The starting design was a 118-residue nanobody modelled against the RNA 2',3'-cyclic phosphodiesterase of Actinopolyspora, with its CDR3 lying across the target's strands and its acidic side chains meeting the surrounding arginines.

Target sequence: MRVFTALWPSEAAVRDLSEVLDEQRAAWSALSGELRGFRFVSAGQWHLTLCFHGDGADPDEVAEKLRTGVAALRENDSEFTVPELRLAGAGTFRGVLWTGVVPGGEPETRDRRDRLLRALARTAGADPRRFRPHVTVARWARGTLDPSRIPHRLTEYTGPVWSAGELAVVASERGRGGVRYRTVHRIPLLPS

Starting nanobody sequence: EVQLVESGGGLVQPGGSLTLSCAASGSTIGIDDMAWYRQAPGKKRELVAGIDDEGDTDYMDSVKGRFTISRDNAKNSVYLQMNSLRAEDTAVYYCAAVFLAGRLAEYWGQGTLVTVSS

Modelled complex:
């Protein structure tokens, strides 16, 4: 059982990106014929991973560290708030098509919002210097895709703003139909 | 920091077999894919076989049925069993490891030479 800490995009953000992907059917048909095993990730599984904890992690221990770490973030920042984010842009990496996750909100607050997102990744256990916020939307067998093959509509994509009010500790379980995700803990970022 | 070390290369006769090993060390939690590439003199590096963290595999066409990739996640290791070796399999074989969750990164070993010659 693999464990990771994640943020889930809103239904509206997922729907907006899904519609954009559906508009690009000719591009996907071409890539499906050229890239072995090309497939989309189910929209219900789209997520931003803050930290991957691996197979040996205890999700209860992860959740307790997150609760303590989030409480410390709130205590040390009187302006602490939930992250506001957008899905934006697209890129490729070995076997993956991804969209970026960038700060939303006013331009003058974007640096602070980026620092908040990276602080959450660090709190979850990631090295913030190596953290590359993204959502994987398609996969294929190993190899590279020329970035010029990504439709301009995606590389210029800017989605609606969404708020991430909680961290999810997610268990990844292999089932008969592939990998399934189960949220085992939810850690609110603000008291209710 | 991740370090990959290949071993098991050598000289073998046509029709023979070899097993290559690659061990990853360092900050290895979160390796998604591992793969073997090869590069013959004067040729481009090419993907030979890959395996993801779920055990799903893929192979280049010319090695299907002859080569088998396998992975031991507990040891952070990947293996390439090469059977029915041919002269055109002569190359330096490289191990690669890819991180996709959170940090989009790849790492390479220094390579191990396989020579298929009578």
């Amino acid at each position: 059982m693999r464990v990771f800490t994640a943020l889930w995009p809103s239904e509206a953000a997922v729907r907006d990106l899904s519609e954009v992907l559906d508009e690009q059917r000719a591009a996907w048909s071409a890539l499906s014929g050229e890239l072995r095993g090309f497939r989309f990730v189910s929209a219900g599984q789209w997520h931003l991973t803050l930290c991957f904890h691996g197979d040996g992690a205890d999700p209860d221990e992860v959740a307790e560290k997150l609760r303590t770490g989030v409480a410390a973030l709130r205590e040390n920042d009187s302006e602490f708030t939930v992250p506001e984010l957008r899905l934006a842009g697209a890129g490729t990496f070995r076997g993956v098509l991804w969209t970026g996750v960038v700060p939303g909100g006013e331009p003058e607050t974007r640096d602070r919002r980026d620092r908040l997102l990276r602080a959450l990744a660090r709190t979850a256990g990631a090295d913030p210097r190596r953290f590359r916020p993204h959502v994987t939307v398609a996969r294929w067998a190993r190899g590279t895709l020329d970035p010029s093959r990504i439709p301009h509509r995606l590389t210029e994509y800017t989605g609606p703003v969404w708020s991430a009010g909680e961290l999810a500790v997610v268990a990844s379980e292999r089932g008969r139909g592939g990998v399934r995700y189960r949220t085992v803990h939810r850690i609110p970022l603000l008291p209710s | 920091e991740v370090q990959l070390v290949e071993s098991g290369g050598g000289l073998v006769q046509p029709g023979g077999s070899l097993t290559l090993s690659c061990a990853a060390s360092g900050s290895t939690i979160g390796i998604d894919d591992m793969a073997w590439y090869r590069q013959a003199p004067g040729k481009k590096r090419e993907l030979v076989a890959g395996i993801d963290d779920e055990g799903d595999t893929d192979y280049m066409d010319s090695v299907k049925g002859r080569f088998t990739i396998s992975r031991d996640n507990a040891k952070n290791s990947v293996y390439l069993q090469m059977n029915s070796l041919r002269a055109e399999d002569t190359a330096v074989y490289y191990c690669a490891a890819v991180f996709l969750a959170g940090r989009l990164a790849e790492y390479w070993g220094q390579g191990t030479l396989v020579t298929v010659s009578s």

In sequential numbering, the binder's Val98, Leu100 and Leu104 gathered around target Phe93, while its Ile29 and Ala101 rested on target Phe52. Binder Asp33 and Asp58 formed salt bridges with target Arg142, as did Asp53 with Arg2, Glu54 with Arg174 and Glu106 with Arg94. Every structure, gain and loss described here was estimated by computation rather than measured. Each variant was compared with the template, the best design up to that point.

Changing Leu100 to Trp in CDR3 gave a variant that greatly underperformed the starting design in silico. The leucine had contacted target Phe93 and Val96 and made a backbone hydrogen bond to His134. The variant could not be placed reliably, possibly because the indole was too large for this space.

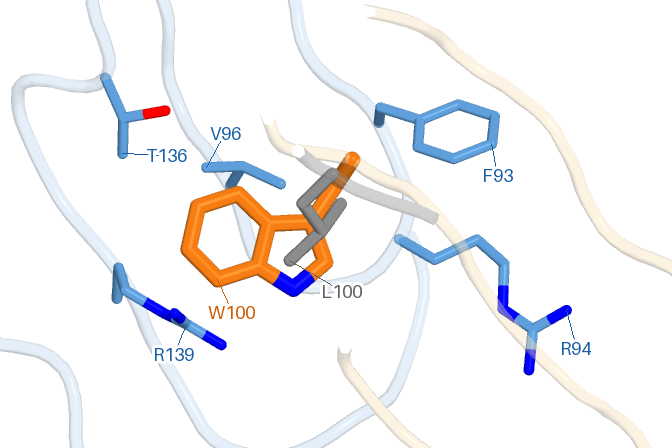
Leu100 to Trp is overlaid on the template's pose near target Phe93 and Val96, with the old side chain gray, the new one orange and target residues blue. Only one of the repeated predictions is pictured each time, with dashes for its possible hydrogen bonds; the text follows the consensus of the predictions, so the two can differ.

With Gly30 to Met in CDR1, the nanobody was expected to be a much weaker binder. The glycine had only grazed target Phe52, yet no dependable binding mode remained, suggesting that the loop needed its small size or backbone freedom.

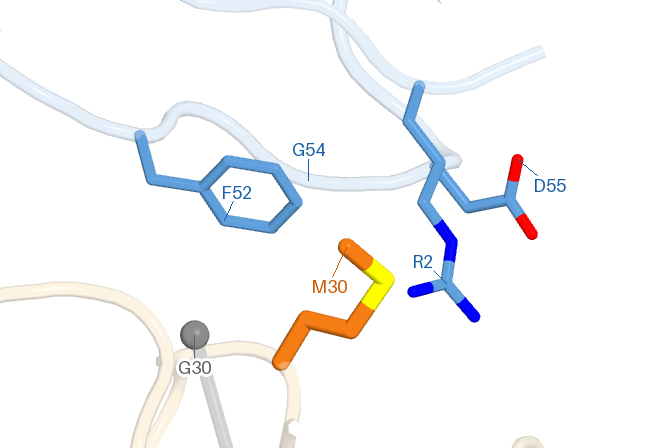
Gly30 to Met is overlaid on the template's pose near target Arg2 and Phe52.

The CDR3 substitution Leu104 to Phe underperformed by a wide margin in silico. Leucine had nestled among target Phe93, Trp98 and His134. Phenylalanine left the complex unresolved, perhaps because a rigid ring fitted there less well than a branched chain.

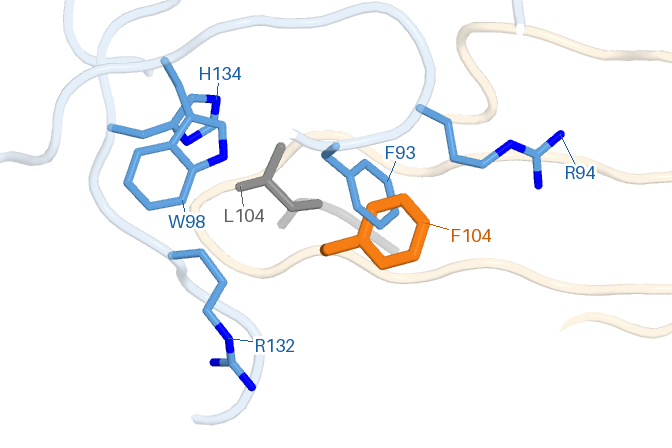
Leu104 to Phe is superimposed on the template beside target Phe93, Trp98 and His134.

A variant combining Gly50 to Tyr and Asp52 to Tyr in CDR2 with Ala101 to Tyr in CDR3 was expected to bind more weakly. Both CDR2 residues had brushed target Arg142; Tyr50 found no stable partner, whereas Tyr52 hydrogen-bonded to the backbone of target Ala141. Tyr101 kept target Phe52 and added Arg2 and Arg139. However, the binder shifted, and although its Asp32 gained a salt bridge to Arg2, Asp33 lost Arg142 and Val98 left Phe93. These losses may have outweighed the gains.

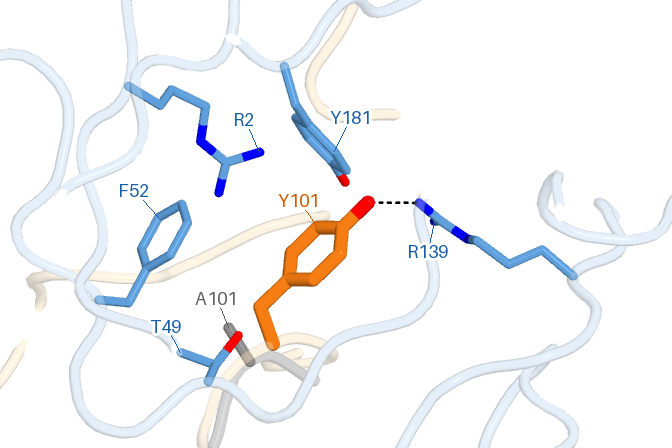
Ala101 to Tyr is shown with target Arg2, Phe52 and Arg139.

Together, Asp33 to Glu in CDR1 and Val98 to Pro and Arg103 to Gln in CDR3 underperformed severely in silico. The original residues had engaged target Arg142, the Phe93 and Arg94 pair, and Arg130, respectively. No credible arrangement emerged, and this variant alone could not separate the three effects.

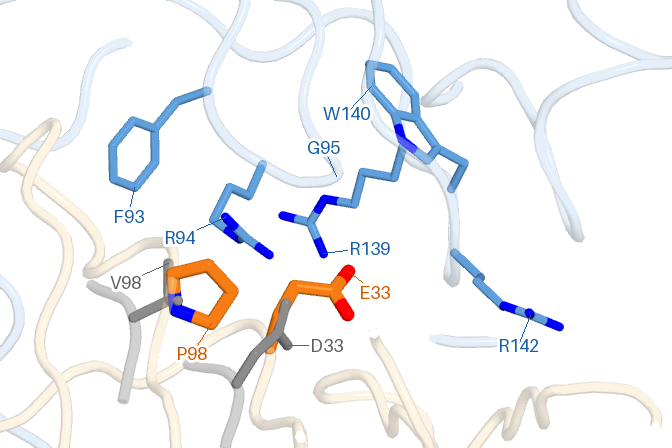
Asp33 to Glu and Val98 to Pro are shown with target Phe93, Arg94 and Arg142.

Converting Asp32 to Tyr in CDR1 was predicted to weaken binding greatly. The aspartate had made only marginal contact with target Arg139, and the variant's placement was uncertain. Its negative charge may have mattered on this arginine-rich surface even without a salt bridge.

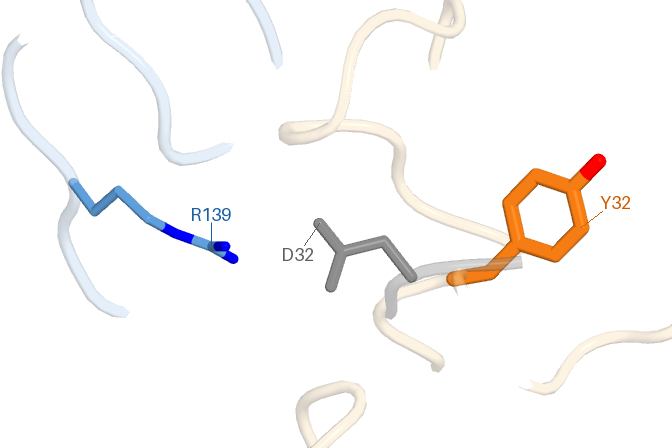
Asp32 to Tyr is overlaid on the template's pose beside target Arg139.

The Leu104 to Lys variant was expected to be a far weaker binder. It had no well-defined position on the target, plausibly because burying a charge against target Phe93 and Trp98 was costly. Neither an aromatic nor a charged residue had thus matched leucine here.

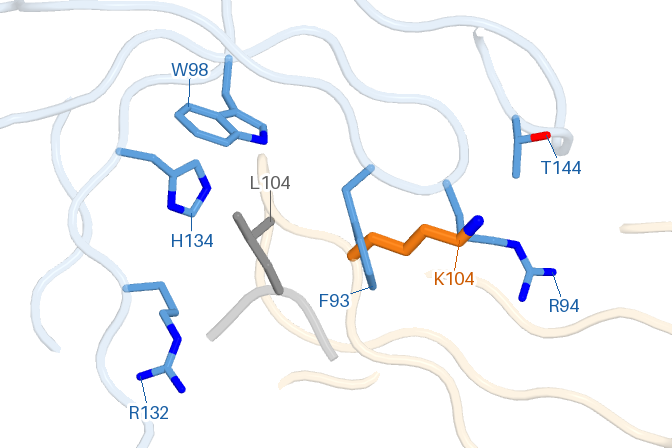
Leu104 to Lys is superimposed on the template near target Phe93, Trp98 and His134.

Asp33 to Glu, Glu54 to Asp in CDR2 and Ala101 to Pro jointly underperformed by a large margin in silico. The acids had paired with target Arg142 and Arg174, and the alanine had touched Phe52. Altered reach could have strained the salt bridges, or proline could have distorted CDR3, but no trustworthy complex was available to decide.

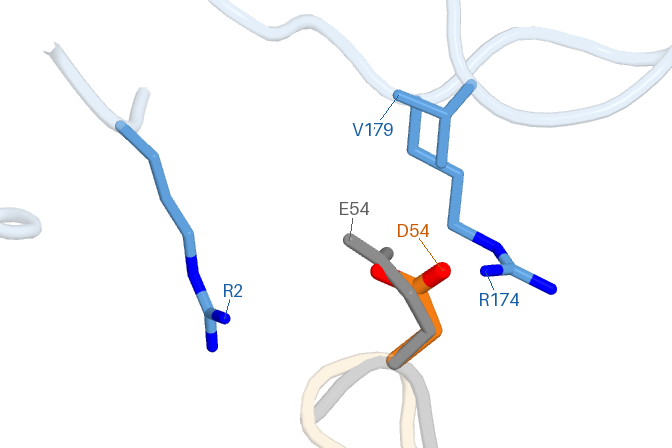
Glu54 to Asp is overlaid on the template's pose near target Arg2 and Arg174.

Three CDR3 substitutions, Phe99 to Met, Ala101 to Leu and Glu106 to Asn, gave a much weaker predicted binder. Phe99 had skimmed target Phe93, Ala101 had met Phe52, and Glu106 had paired with Arg94. The variant did not settle convincingly, with lost charge and crowding at Phe52 both possible causes.

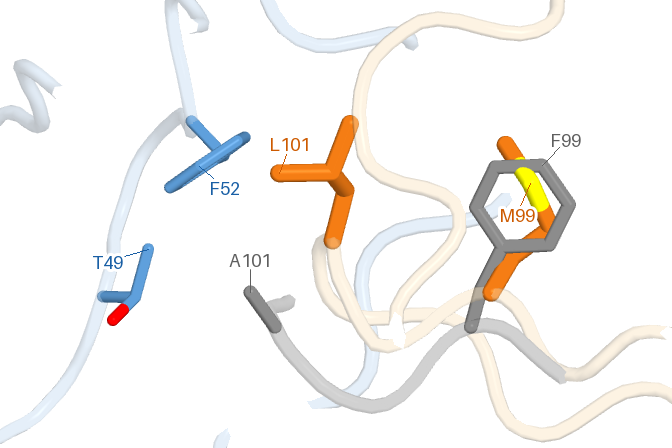
Ala101 to Leu and Phe99 to Met are superimposed on the template with target Thr49 and Phe52.

Ala105 to Met in CDR3 underperformed heavily in silico. Alanine had lain at the edge of target Phe93, and methionine left the binding mode undetermined, which suggested little room for a long side chain.

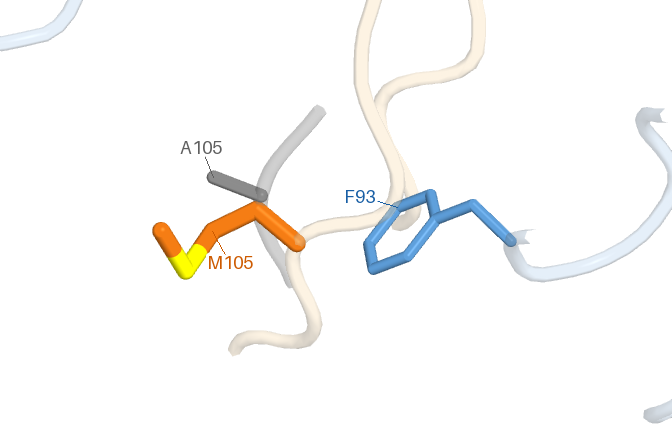
Ala105 to Met is overlaid on the template's pose beside target Phe93.

On its own, Val98 to Pro was expected to make binding far weaker. Valine had pressed against target Phe93 and Arg94, whereas the variant had no reliable fit. Proline lacks an amide hydrogen and may have deformed the base of CDR3, which could also account for the earlier combination containing it.

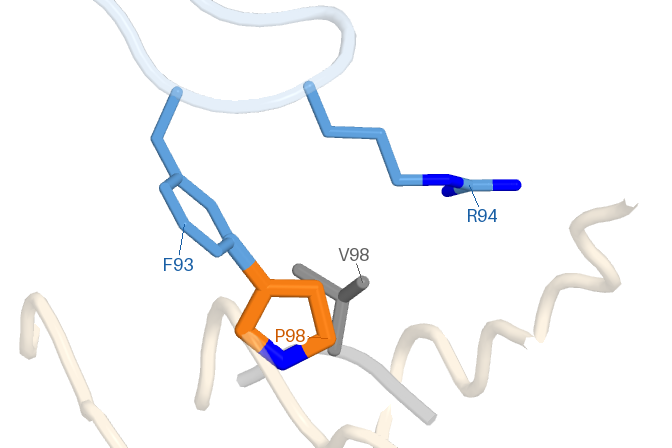
Val98 to Pro is shown with target Phe93 and Arg94.

The Arg103 to Tyr variant outperformed the starting design in silico and became the template. Arginine had lain against the like-charged Arg130 of a target helix. Tyrosine kept that contact, added target Phe131 and hydrogen-bonded to the backbone of Asp127. Relief of charge repulsion and broader packing probably both helped.

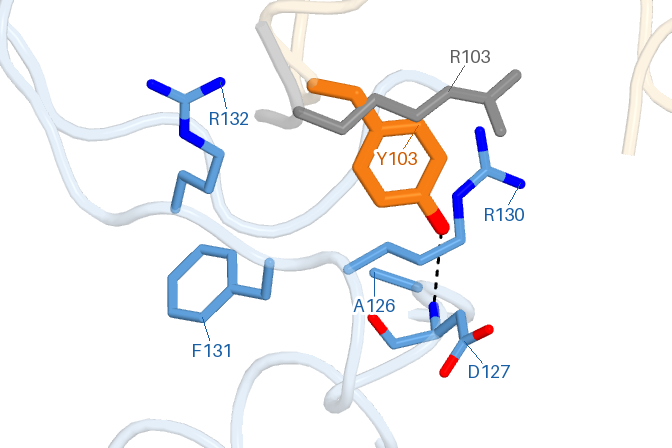
Arg103 to Tyr is shown with target Asp127, Arg130 and Phe131.

Introducing Ile29 to Ser, Phe99 to Arg and Tyr103 to Phe produced a much weaker predicted binder. This removed a hydrophobic CDR1 partner of target Phe52, put a positive charge near Phe93 and deleted the hydroxyl that presumably bonded to Asp127. The resulting complex was too uncertain to single out a cause.

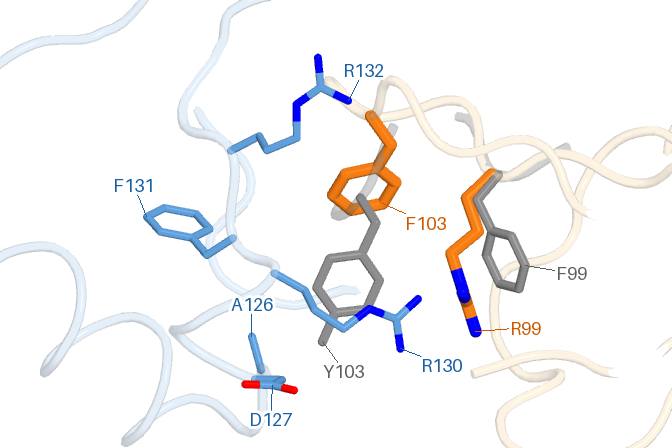
Tyr103 to Phe and Phe99 to Arg are superimposed on the template with target Asp127, Arg130 and Phe131.

A variant carrying Gly50 to Ser and Asp58 to Gln in CDR2, with Tyr103 to Lys, greatly underperformed in silico. Ser50 made no lasting contact. Gln58 exchanged the template's salt bridge with target Arg36 for a hydrogen bond to the Ala141 backbone, and Lys103 retained only Arg130. Binder Asp33 also lost its bridge to Arg142, consistent with poorer charge complementarity overall.

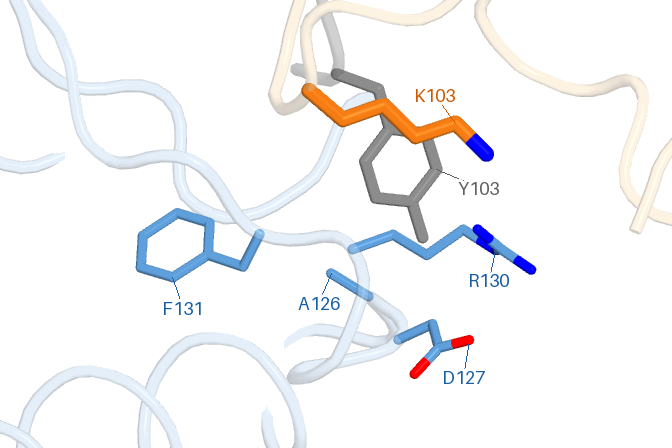
Tyr103 to Lys is shown with target Asp127, Arg130 and Phe131.

Ala105 to Gly was expected to yield a stronger binder and joined Tyr103 in the template. Glycine, like alanine, scarcely reached target Phe93. Meanwhile binder Tyr103 lost target Asp127 and Phe131, and Glu106 lost a contact with Phe93. The contacts therefore did not explain the gain, although the glycine and methionine results together suggested a preference for minimal bulk.

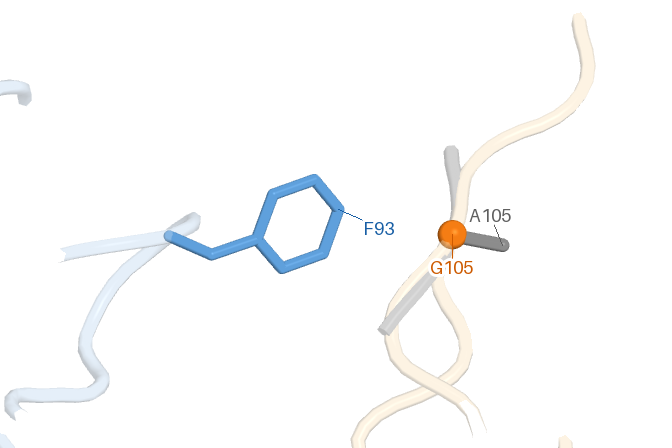
Ala105 to Gly is shown beside target Phe93.

With Ile29 to Val, Gly102 to Ser and Tyr103 to Lys, the design underperformed sharply in silico. Ile29 had contacted target Phe52, Gly102 had lightly touched Thr49 and His134, and Tyr103 had leaned on Arg130. No secure placement was found; restoring positive charge beside Arg130 was one possible reason.

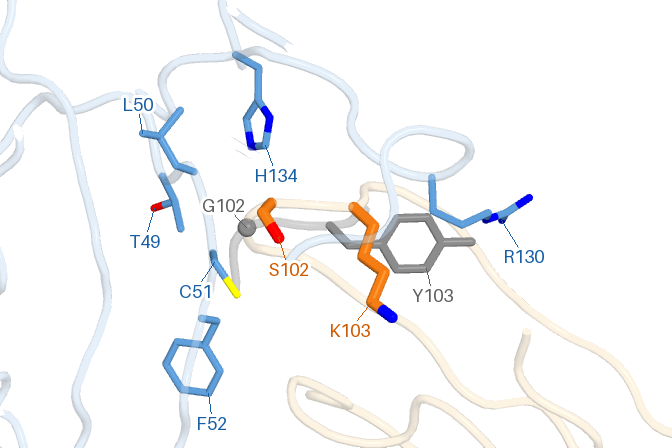
Gly102 to Ser and Tyr103 to Lys are shown with target Thr49, Arg130 and His134.

Ile51 to Thr and Thr57 to Ile in CDR2, combined with Ala101 to Ser, outperformed the template in silico, and all three were carried forward. Position 51 stayed in glancing contact with target Arg142, position 57 moved from the fringe of Arg36 to that of Arg142, and Ser101 remained on Phe52. Binder Asp56 gained a salt bridge to Arg142, so the benefit may have been indirect, and no single substitution could be credited.

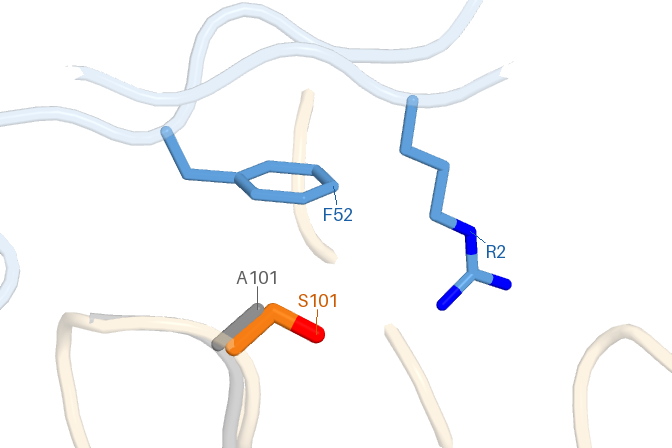
Ala101 to Ser is shown with target Arg2 and Phe52.

Gly102 to Tyr in CDR3 was expected to give a weaker binder. Glycine had made a backbone hydrogen bond to target His134; tyrosine instead lay against Phe4 and Phe52 and hydrogen-bonded to Ser172. Binder Leu100 gained target Arg94, but Ser101 lost Phe52. The new contacts apparently did not repay those displaced.

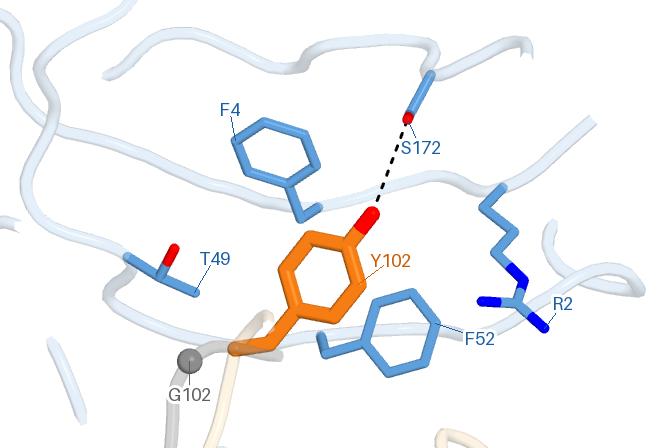
Gly102 to Tyr is shown with target Phe4, Phe52 and Ser172.

The best design thus carried Ile51 to Thr, Thr57 to Ile, Ala101 to Ser, Arg103 to Tyr and Ala105 to Gly. Its interface was modelled with confidence, and it was expected to be a much stronger binder than the starting design.

Final nanobody sequence: EVQLVESGGGLVQPGGSLTLSCAASGSTIGIDDMAWYRQAPGKKRELVAGTDDEGDIDYMDSVKGRFTISRDNAKNSVYLQMNSLRAEDTAVYYCAAVFLSGYLGEYWGQGTLVTVSS

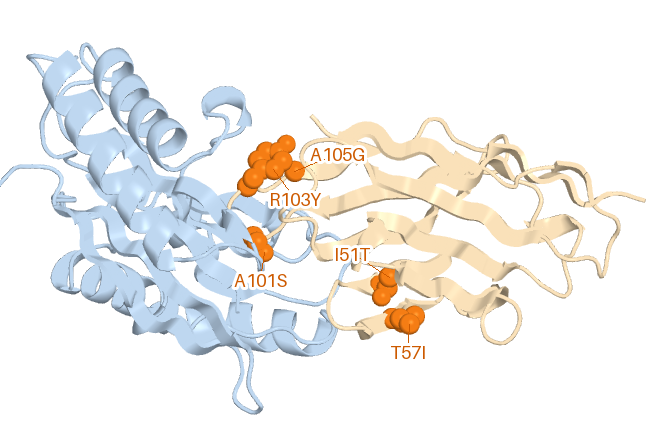
The whole final complex is shown with the target pale blue, the binder pale orange and the side chains that differ from the start as orange spheres.

Overall, the predictions favored an aliphatic centre surrounded by acids. Binder Val98, Leu100 and Leu104 covered target Phe93, with Leu104 also reaching Val96, Trp98 and His134, while Ile29 and a small residue at 101 met target Phe52. Around them, binder Asp33, Asp56 and Asp58 paired with target Arg142, the latter two also with Arg36, and Asp53, Glu54 and Glu106 paired with Arg2, Arg174 and Arg94, respectively. In CDR3, tyrosine was preferred at 103, against target Arg130, and glycine at 102 and 105. The predictions disfavored larger side chains at binder positions 30, 32, 100, 102, 104 and 105, proline at 98 and lysine at 104. Less directly, since the evidence came mostly from combined substitutions, they argued against removing acids or adding positive charge opposite this arginine-rich surface.